Q: The target is a SpoVG family protein from Eisenbacteria bacterium: MKITEIRMFLCDDTKLKATLSLTLEDQFVIKGIKVIEGRQGLFLAMPSRRKEDGTYEDICHPVNKETRDYFEQTVLEHYKERREGRGSGNRRPSEDDHSSPAPPA

The starting binder is this nanobody, numbered sequentially: QVQLVESGGGLVQPGGSLRLSCVDSRSDFDYTDMNWYRQAPGKERELVAALYLEITPNYADSVKGRFTISRDNAKNTVYLQMRDLKPEDTAVYYCNLRPVDYYGPGPWGQGTQVTVSS

Predicted complex (target, then binder):
């Protein structure tokens, strides 16, 4: 599953560093992802909702380490470029050799 | 597994203060969610305070302005500072912490008893 666009808004906060959306395969968007400064470095927080029992759960999340690492690496690299002022406001990751988006329904 | 230990409860007079602590003794995780619950005898467990992503606190109406949830950045400890305690705050208090990228069930600890009476 390939990230084909990142739309990121930087935040001036010690903990919340950015909010963003990811477009996957030019076909599906996940909104409400956050870049958070944790005690062990930056990490991604998936969109989350509060359950009836008072705890939170992610609405969507990677289900394997390879996907988690891919999402984290791709987004955090983009964040660092944006923080250094080298990237534009919203930037798509480059994509080549991959198939076109799925046919329209 | 998870070894969450609540402490800091006790007997206190109305108007008094206590600070509860929650420690995860296994590891120094980052948490997406940090919660305190309480359960009084004969009542359902209720959320008292929550801290989402160490940024957004939320409190039950009955404790707003009196209770503060926080985390010590230098230690792996989550706190509930309770002030102006009232008899209706008497309960067993439990913490519940969800690590980043953890989606399994979280166990409940034994809690810490808070008793507010003269």
């Amino acid at each position: 599953m390939k990230i084909t666009e990142i739309r990121m808004f930087l935040c001036d906060d010690t903990k919340l560093k950015a909010t963003l959306s990811l477009t996957l395969e030019d076909q599906f968007v996940i909104k409400g992802i956050k870049v958070i400064e944790g005690r062990q470095g930056l990490f991604l927080a998936m969109p989350s909702r509060r359950k009836e029992d008072g705890t939170y759960e992610d609405i969507c999340h990677p289900v394997n380490k390879e996907t988690r690492d891919y999402f984290e690496q791709t987004v955090l690299e983009h964040y660092k470029e944006r923080r250094e002022g080298r990237g534009s406001g919203n930037r798509r990751p480059s994509e080549d050799d991959h198939s076109s988006p799925a046919p329209p329904a | 597994q998870v070894q969450l230990v609540e402490s800091g409860g006790g007997l206190v007079q109305p108007g008094g203060s206590l600070r509860l602590s929650c420690v995860d003794s296994r590891s120094d995780f980052d948490y997406t969610d940090m919660n305190w619950y309480r359960q009084a005898p004969g009542k359902e467990r209720e959320l008292v305070a929550a801290l989402y992503l160490e940024i957004t606190p939320n409190y039950a109406d009955s404790v707003k302005g009196r209770f503060t949830i926080s985390r010590d950045n230098a230690k792996n400890t989550v706190y509930l500072q309770m002030r102006d305690l009232k008899p209706e705050d008497t309960a067993v208090y439990y913490c519940n912490l969800r690590p980043v990228d953890y989606y399994g069930p979280g166990p409940w600890g034994q809690g810490t008893q808070v008793t507010v009476s003269s």

A: All structures and effects here are computational predictions, not measurements.

Q: What does Asp28Trp + Tyr103Arg do to the nanobody?

A: Predicted binding is much weaker. In the starting design, CDR1's Asp28 forms a salt bridge with the target's Arg39, and CDR3's Tyr103 hydrogen-bonds to the target's Asp58. Tryptophan cannot make that salt bridge, but the candidate has no reliable placement on the target, so neither mutation can be singled out.

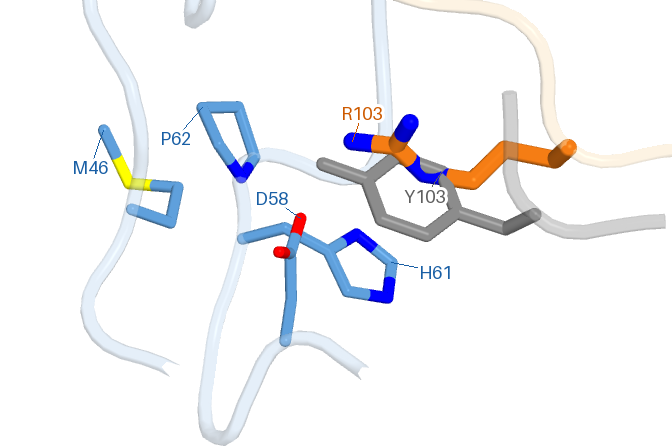
Tyr103Arg near the target's Asp58 and His61, with the old side chain gray, the new one orange and target residues blue. In every panel, a dashed line is a polar contact in that particular model; the text follows the consensus of the predictions, so the two can differ.

Q: And Asp28Ser + Asn35Thr + Leu53Phe + Val100Pro?

A: This candidate has far weaker predicted binding and no dependable pose. It removes Asp28's charge and reshapes two hydrophobic contacts: CDR2's Leu53 against the target's Ile36 and Ala45, and CDR3's Val100 against the target's Phe43. Their separate effects are unknown.

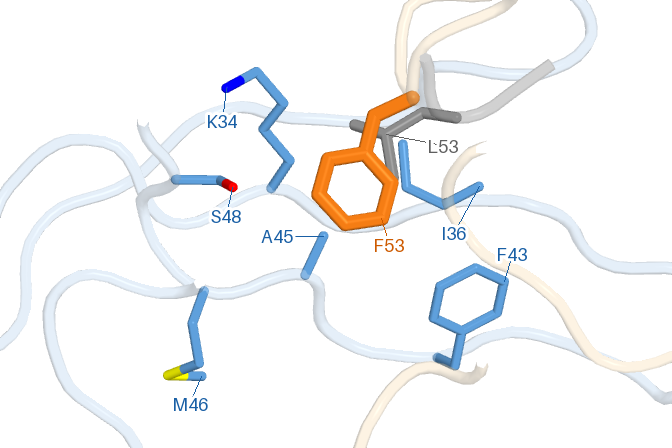
Leu53Phe, overlaid on the earlier pose, near the target's Ile36, Phe43 and Ala45.

Q: What about Asp28Tyr + Asn96Thr + Val100Leu + Tyr103Ile?

A: Predicted binding is again much weaker, and the placement is uncertain. Isoleucine cannot supply Tyr103's hydrogen bond, while CDR3's Asn96 has no consistent contact to lose. Every candidate so far replaces Asp28, which suggests it matters without proving it. The starting design remains the incumbent.

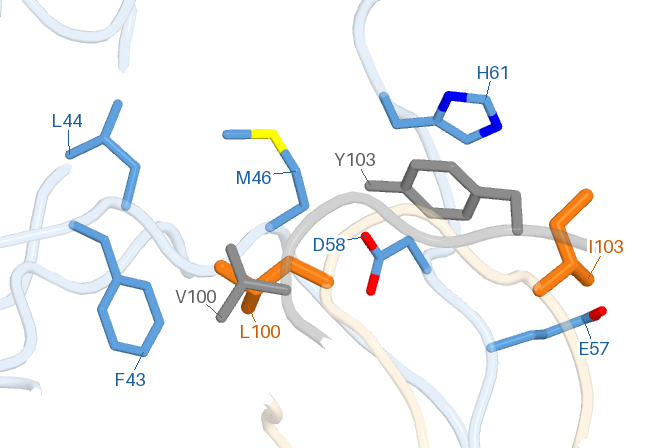
Tyr103Ile and Val100Leu, overlaid on the earlier pose, near the target's Phe43, Asp58 and His61.

Q: How does Asp33Tyr + Pro57Thr fare?

A: Predicted binding is stronger, and this becomes the incumbent. In CDR1, Asp33 only grazes the target's Tyr56. Tyr33 lies against the target's Tyr56 and Glu57 and hydrogen-bonds to its Ser48 and Asp58. A long, neutral ring with a hydroxyl plausibly suits this acidic strand better than a short acid. In CDR2, Thr57 makes only light contact, but the nanobody's Ala50 and Asn58 now also rest on the target's Tyr56, so both mutations may contribute.

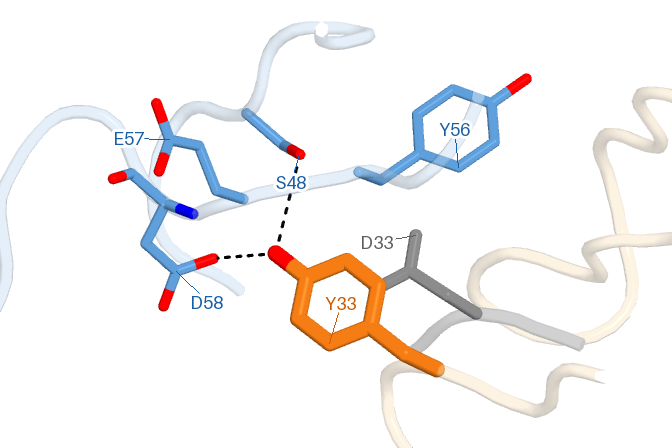
Asp33Tyr beside the target's Ser48, Tyr56, Glu57 and Asp58.

Q: What comes of Asp30Ile + Leu53Glu + Asp101Trp + Tyr103Ser?

A: Much weaker predicted binding, with no trustworthy pose. In the incumbent, CDR1's Asp30 hydrogen-bonds to the backbone of the target's Arg39 and Gln40, which an isoleucine side chain cannot do. Glu53 also brings charge to a hydrophobic patch. Either could hurt, as could the CDR3 mutations.

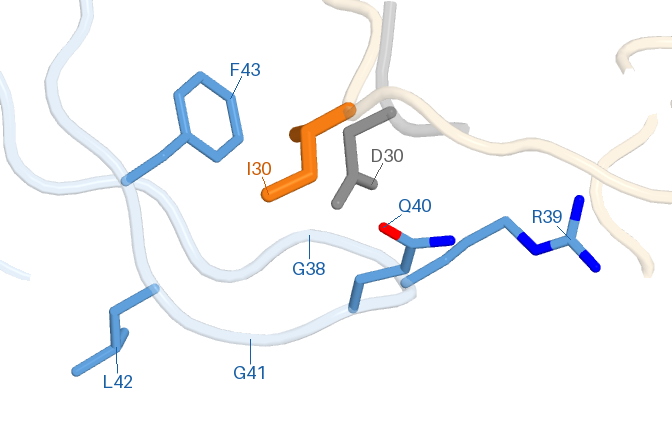
Asp30Ile beside the target's Gly38, Arg39, Gln40 and Phe43.

Q: And Thr57Ile alone?

A: Predicted binding is far weaker. Thr57 just brushes the target's Tyr56, and Ile57 makes no lasting contact. Farther away, the nanobody loses hydrogen bonds from Asp28 to the target's Gln40 and from Tyr103 to the target's Asp58. The local contacts do not explain so large an effect; CDR2's shape may be involved.

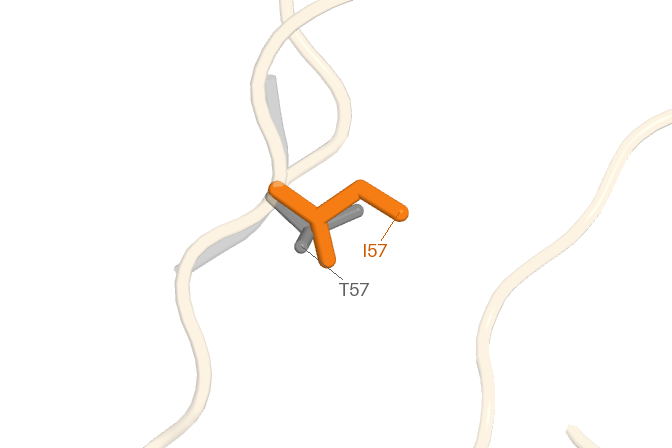
Thr57Ile, with no target residue near enough to draw.

Q: What happens with Asp28Thr + Asp30Phe + Asp101Asn + Tyr103Phe?

A: The result is much weaker predicted binding, without a settled pose. Phenylalanine lacks both the carboxylate with which Asp30 holds the target's loop and the hydroxyl Tyr103 offers the target's Asp58. Lost hydrogen bonds are a plausible cause, but no mutation is isolated.

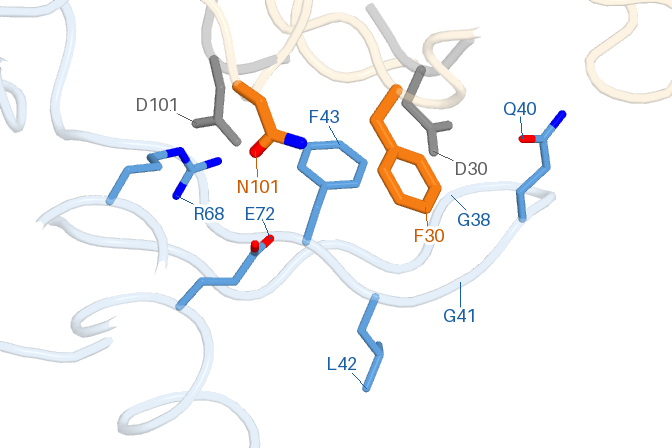
Asp30Phe and Asp101Asn near the target's Gln40, Phe43, Arg68 and Glu72.

Q: What does Glu54Phe do?

A: It makes predicted binding weaker. In the incumbent, CDR2's Glu54 forms salt bridges with the target's Lys15 and Arg39. Phe54 rests against the target's Lys15 and Ile36 but cannot pair with a charge, and the framework's Arg71 and Asp72 lose contact with the target's Arg39. The added hydrophobic surface apparently does not compensate.

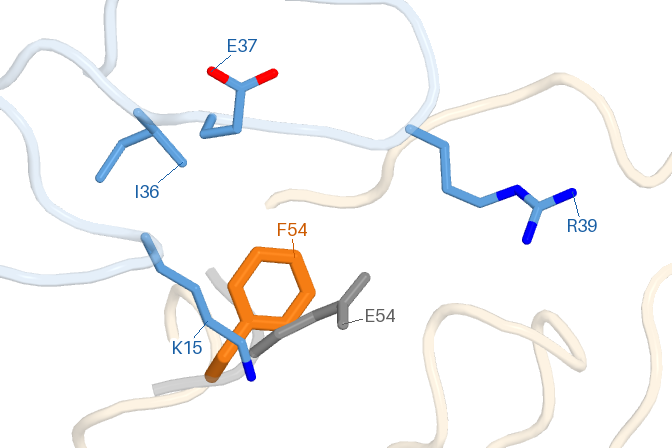
Glu54Phe among the target's Lys15, Ile36 and Arg39.

Q: And its neighbor, with Ile55Gln?

A: Predicted binding becomes much weaker, and no reliable pose emerges. Ile55 lies against the target's Lys15, whose side chain is hydrocarbon up to its charged tip. A compact, branched, nonpolar residue probably fits there better than a flexible amide.

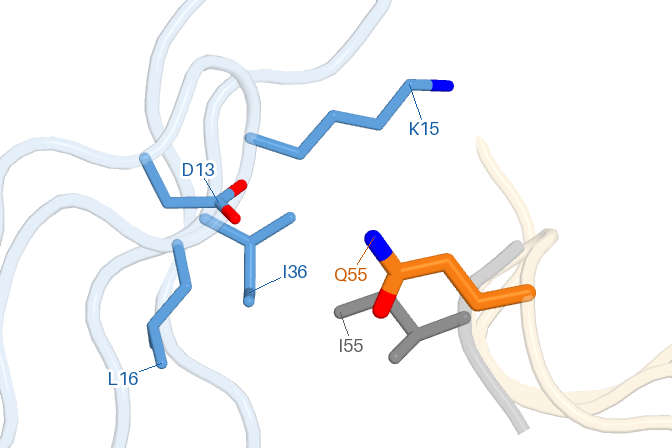
Ile55Gln near the target's Lys15, Leu16 and Ile36.

Q: How about Tyr103Leu?

A: Here predicted binding is weaker. Tyr103 hydrogen-bonds to the target's Asp58 and leans on its His61, whereas Leu103 merely skims the target's Arg68. The nanobody's Asp101 also loses contact with that arginine. Position 103 seems to need a long side chain with a hydrogen-bond donor.

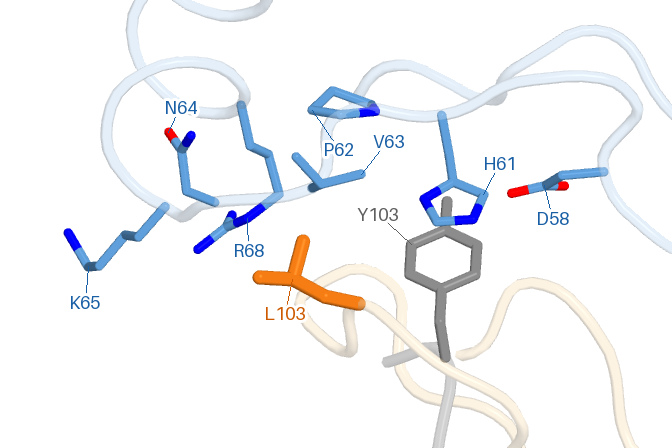
Tyr103Leu near the target's Asp58, His61 and Arg68.

Q: What is the effect of Leu53Ala?

A: Stronger predicted binding makes this the new incumbent. Leu53 touches the target's Ile36, Phe43 and Ala45, while Ala53 keeps only Ile36. Its neighbors gain, however: the nanobody's Tyr52 hydrogen-bonds to the target's Lys34 and meets its Ala45, and the nanobody's Glu54 reaches the target's Ile36. The smaller side chain seems to let CDR2 settle closer, although some framework contacts with the target's Arg39 disappear.

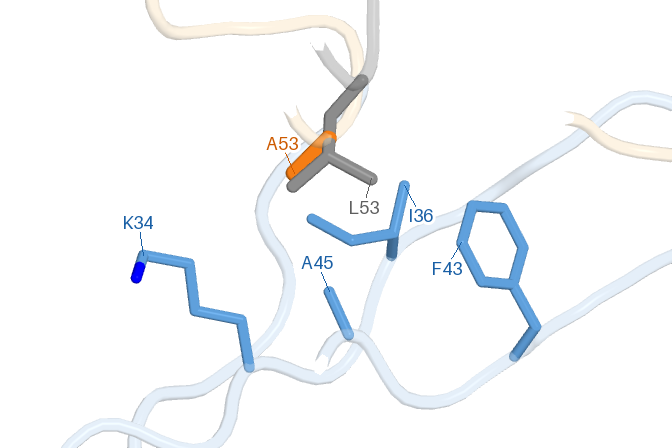
Leu53Ala facing the target's Lys34, Ile36, Phe43 and Ala45.

Q: What about Ile55Leu + Thr57Asn?

A: Predicted binding is far weaker, with no dependable placement. In this incumbent, Ile55 sits against the target's Leu16 and Lys34, and Thr57 makes a backbone hydrogen bond with the target's Tyr56. Both replacements look conservative, but each removes a branch next to the backbone, which could alter CDR2's shape. Either may be responsible.

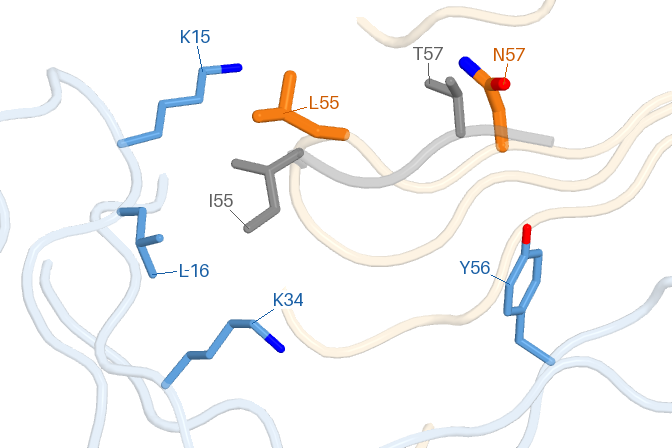
Ile55Leu and Thr57Asn near the target's Lys15, Leu16, Lys34 and Tyr56.

Q: And Asp30Glu + Tyr33Ile?

A: The pair gives weaker predicted binding. Glu30 keeps Asp30's hydrogen bonds to the backbone of the target's Arg39 and Gln40. Ile33 loses Tyr33's bonds to the target's Ser48 and Asp58 and hardly reaches its Tyr56. The nanobody's Tyr52 trades the target's Lys34 for Asp58 as its hydrogen-bond partner. The contacts point toward position 33, though they cannot clear Glu30.

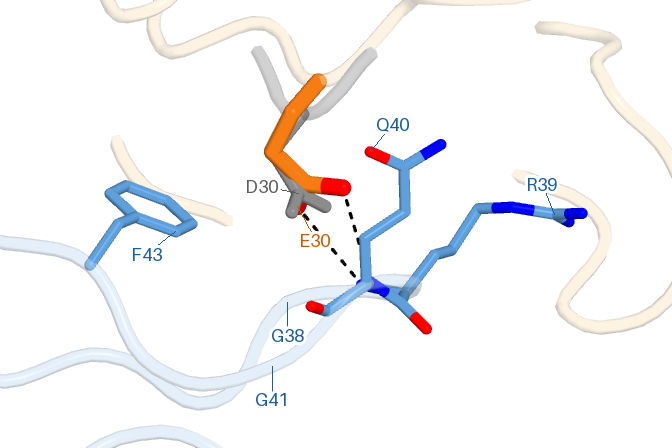
Asp30Glu beside the target's Gly38, Arg39, Gln40 and Phe43.

Q: How does Ser27Asp + Asp30Thr do?

A: Predicted binding ends up much weaker. In CDR1, Asp27 gains a salt bridge with the target's Arg39 where serine had no consistent contact. Thr30, however, keeps only the target's Phe43 and loses the hydrogen bonds to the loop's backbone. The nanobody's Tyr103 also loses its bond to the target's Asp58. A new charge pair apparently cannot replace Asp30's hold on the loop.

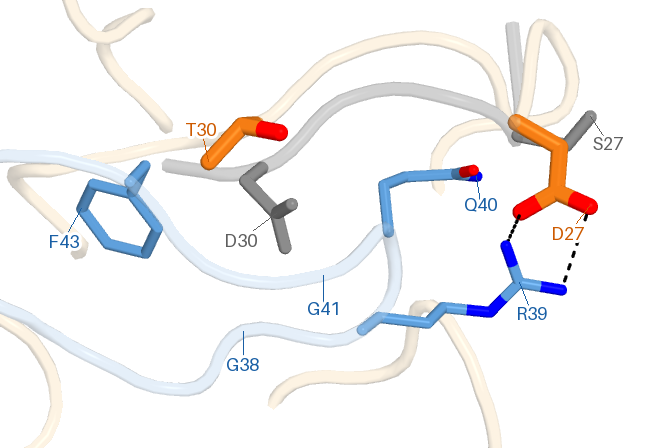
Asp30Thr and Ser27Asp near the target's Arg39, Gln40 and Phe43.

Q: What does Phe29Ser + Met34Glu + Asp101Asn + Tyr103Arg give?

A: Predicted binding is stronger, so this takes over as the incumbent. Arg103 turns the hydrogen bond with the target's Asp58 into a salt bridge and stays against its His61. Asn101 keeps the contact with the target's Arg68. In CDR1, Ser29 only grazes the target and Glu34 makes no regular contact, while the framework's Asn76 gains a hydrogen bond to the target's Arg39.

The salt bridge is an appealing explanation, but the credit belongs to the set. Tyr103Arg and Asp101Asn each appeared in a candidate with much weaker predicted binding, so a combination says little about any one member.

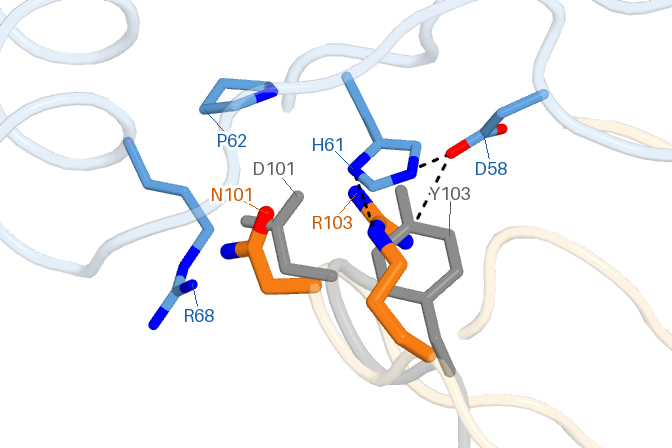
Tyr103Arg and Asp101Asn near the target's Asp58, His61 and Arg68.

Q: And Ala53Gly?

A: That leaves predicted binding far weaker. Ala53's methyl group rests on the target's Ile36, which glycine scarcely touches, and the nanobody's Tyr52 loses contact with the target's Lys34. Glycine may also loosen the loop. With leucine apparently too bulky, this spot seems to want a small side chain rather than none.

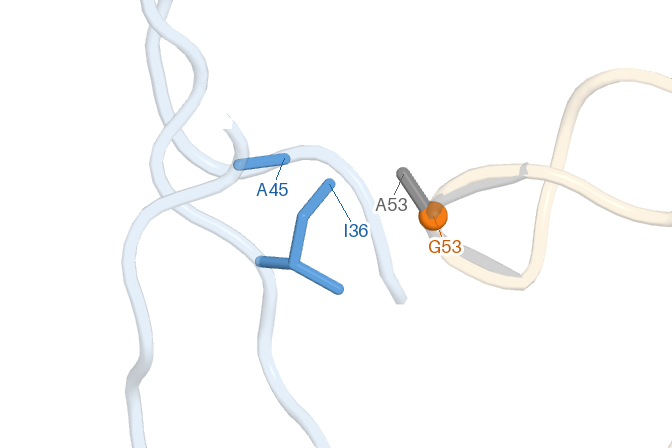
Ala53Gly beside the target's Ile36 and Ala45.

Q: What happens with Asn35Val?

A: Predicted binding is much weaker, and the pose becomes unreliable. Asn35, in CDR1, has only glancing contact with the target's Thr55, so the contacts do not explain this. It may help support the nanobody's own loops.

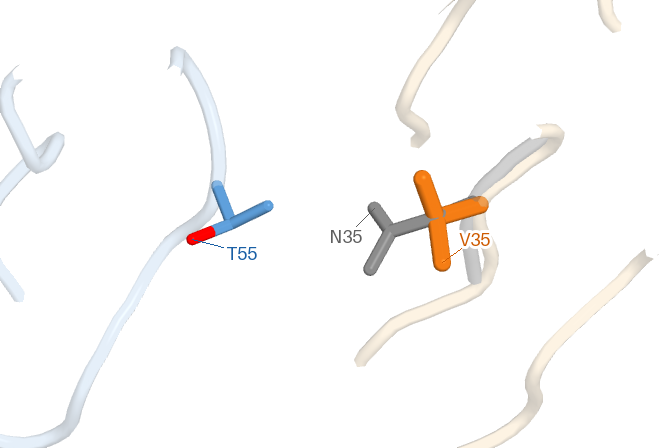
Asn35Val near the target's Thr55.

Q: What about Tyr33Ile by itself?

A: It yields weaker predicted binding. Ile33 still rests on the target's Tyr56 but gives up its Ser48, Glu57 and Asp58. New contacts from the nanobody's Asn35 and Ala50 to the target's Thr55 do not make up for that. Tyrosine's reach and hydroxyl probably matter beyond simple hydrophobic bulk.

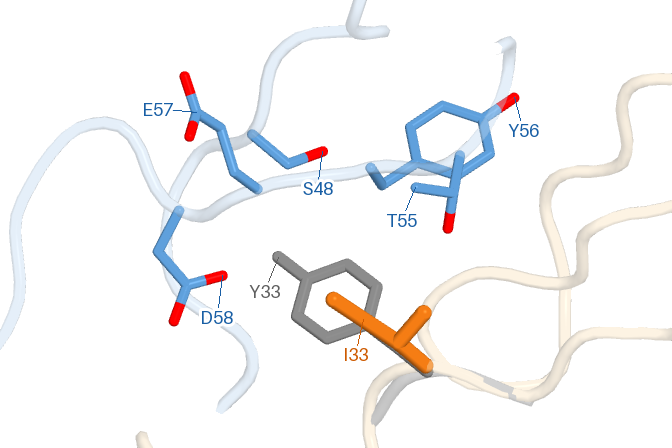
Tyr33Ile near the target's Ser48, Tyr56, Glu57 and Asp58.

Q: Which design is best overall?

A: The incumbent carrying Phe29Ser + Asp33Tyr + Met34Glu + Leu53Ala + Pro57Thr + Asp101Asn + Tyr103Arg. Its predicted binding is much stronger than the starting design's, and its interface is modelled with confidence.

Its sequence is: QVQLVESGGGLVQPGGSLRLSCVDSRSDSDYTYENWYRQAPGKERELVAALYAEITTNYADSVKGRFTISRDNAKNTVYLQMRDLKPEDTAVYYCNLRPVNYRGPGPWGQGTQVTVSS

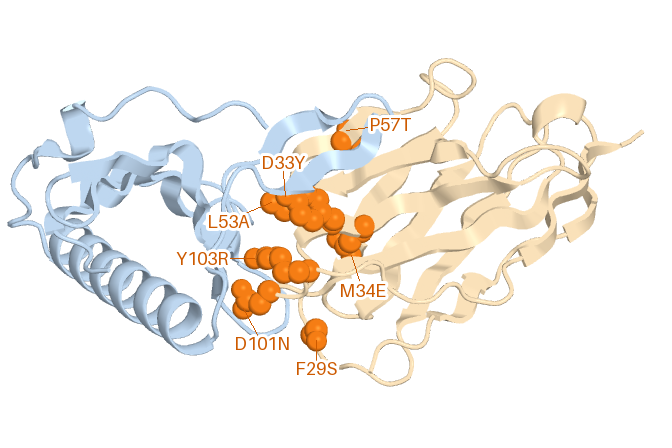
The final complex, with the target pale blue, the binder pale orange and side chains that differ from the start as orange spheres.

Q: What does this target want from a binder?

A: The predictions favor hydrogen-bond donors and positive charge around the target's Asp58, supplied by the nanobody's Tyr33, Arg98 and Arg103. The target's neighboring Tyr56 offers a packing surface for the nanobody's Tyr33, Ala50 and Tyr52.

At the target's Arg39 and Gln40 loop, they favor a carboxylate at binder position 30 to accept backbone hydrogen bonds. Keeping the nanobody's Asp28 looks prudent, although it is never mutated alone.

In CDR2, they favor a small alanine at 53 against the target's Ile36, an acid at 54 to pair with its Lys15, and isoleucine at 55 against its Lys15, Leu16 and Lys34. Nearby, CDR3's Val100 covers the target's Phe43.

They disfavor purely hydrophobic replacements for the nanobody's polar contacts at 33, 54 and 103, glycine or added bulk at 53, and glutamine at 55. They also favor keeping the nanobody's Asn35 and Thr57, where a modest contact hides a large predicted cost of substitution.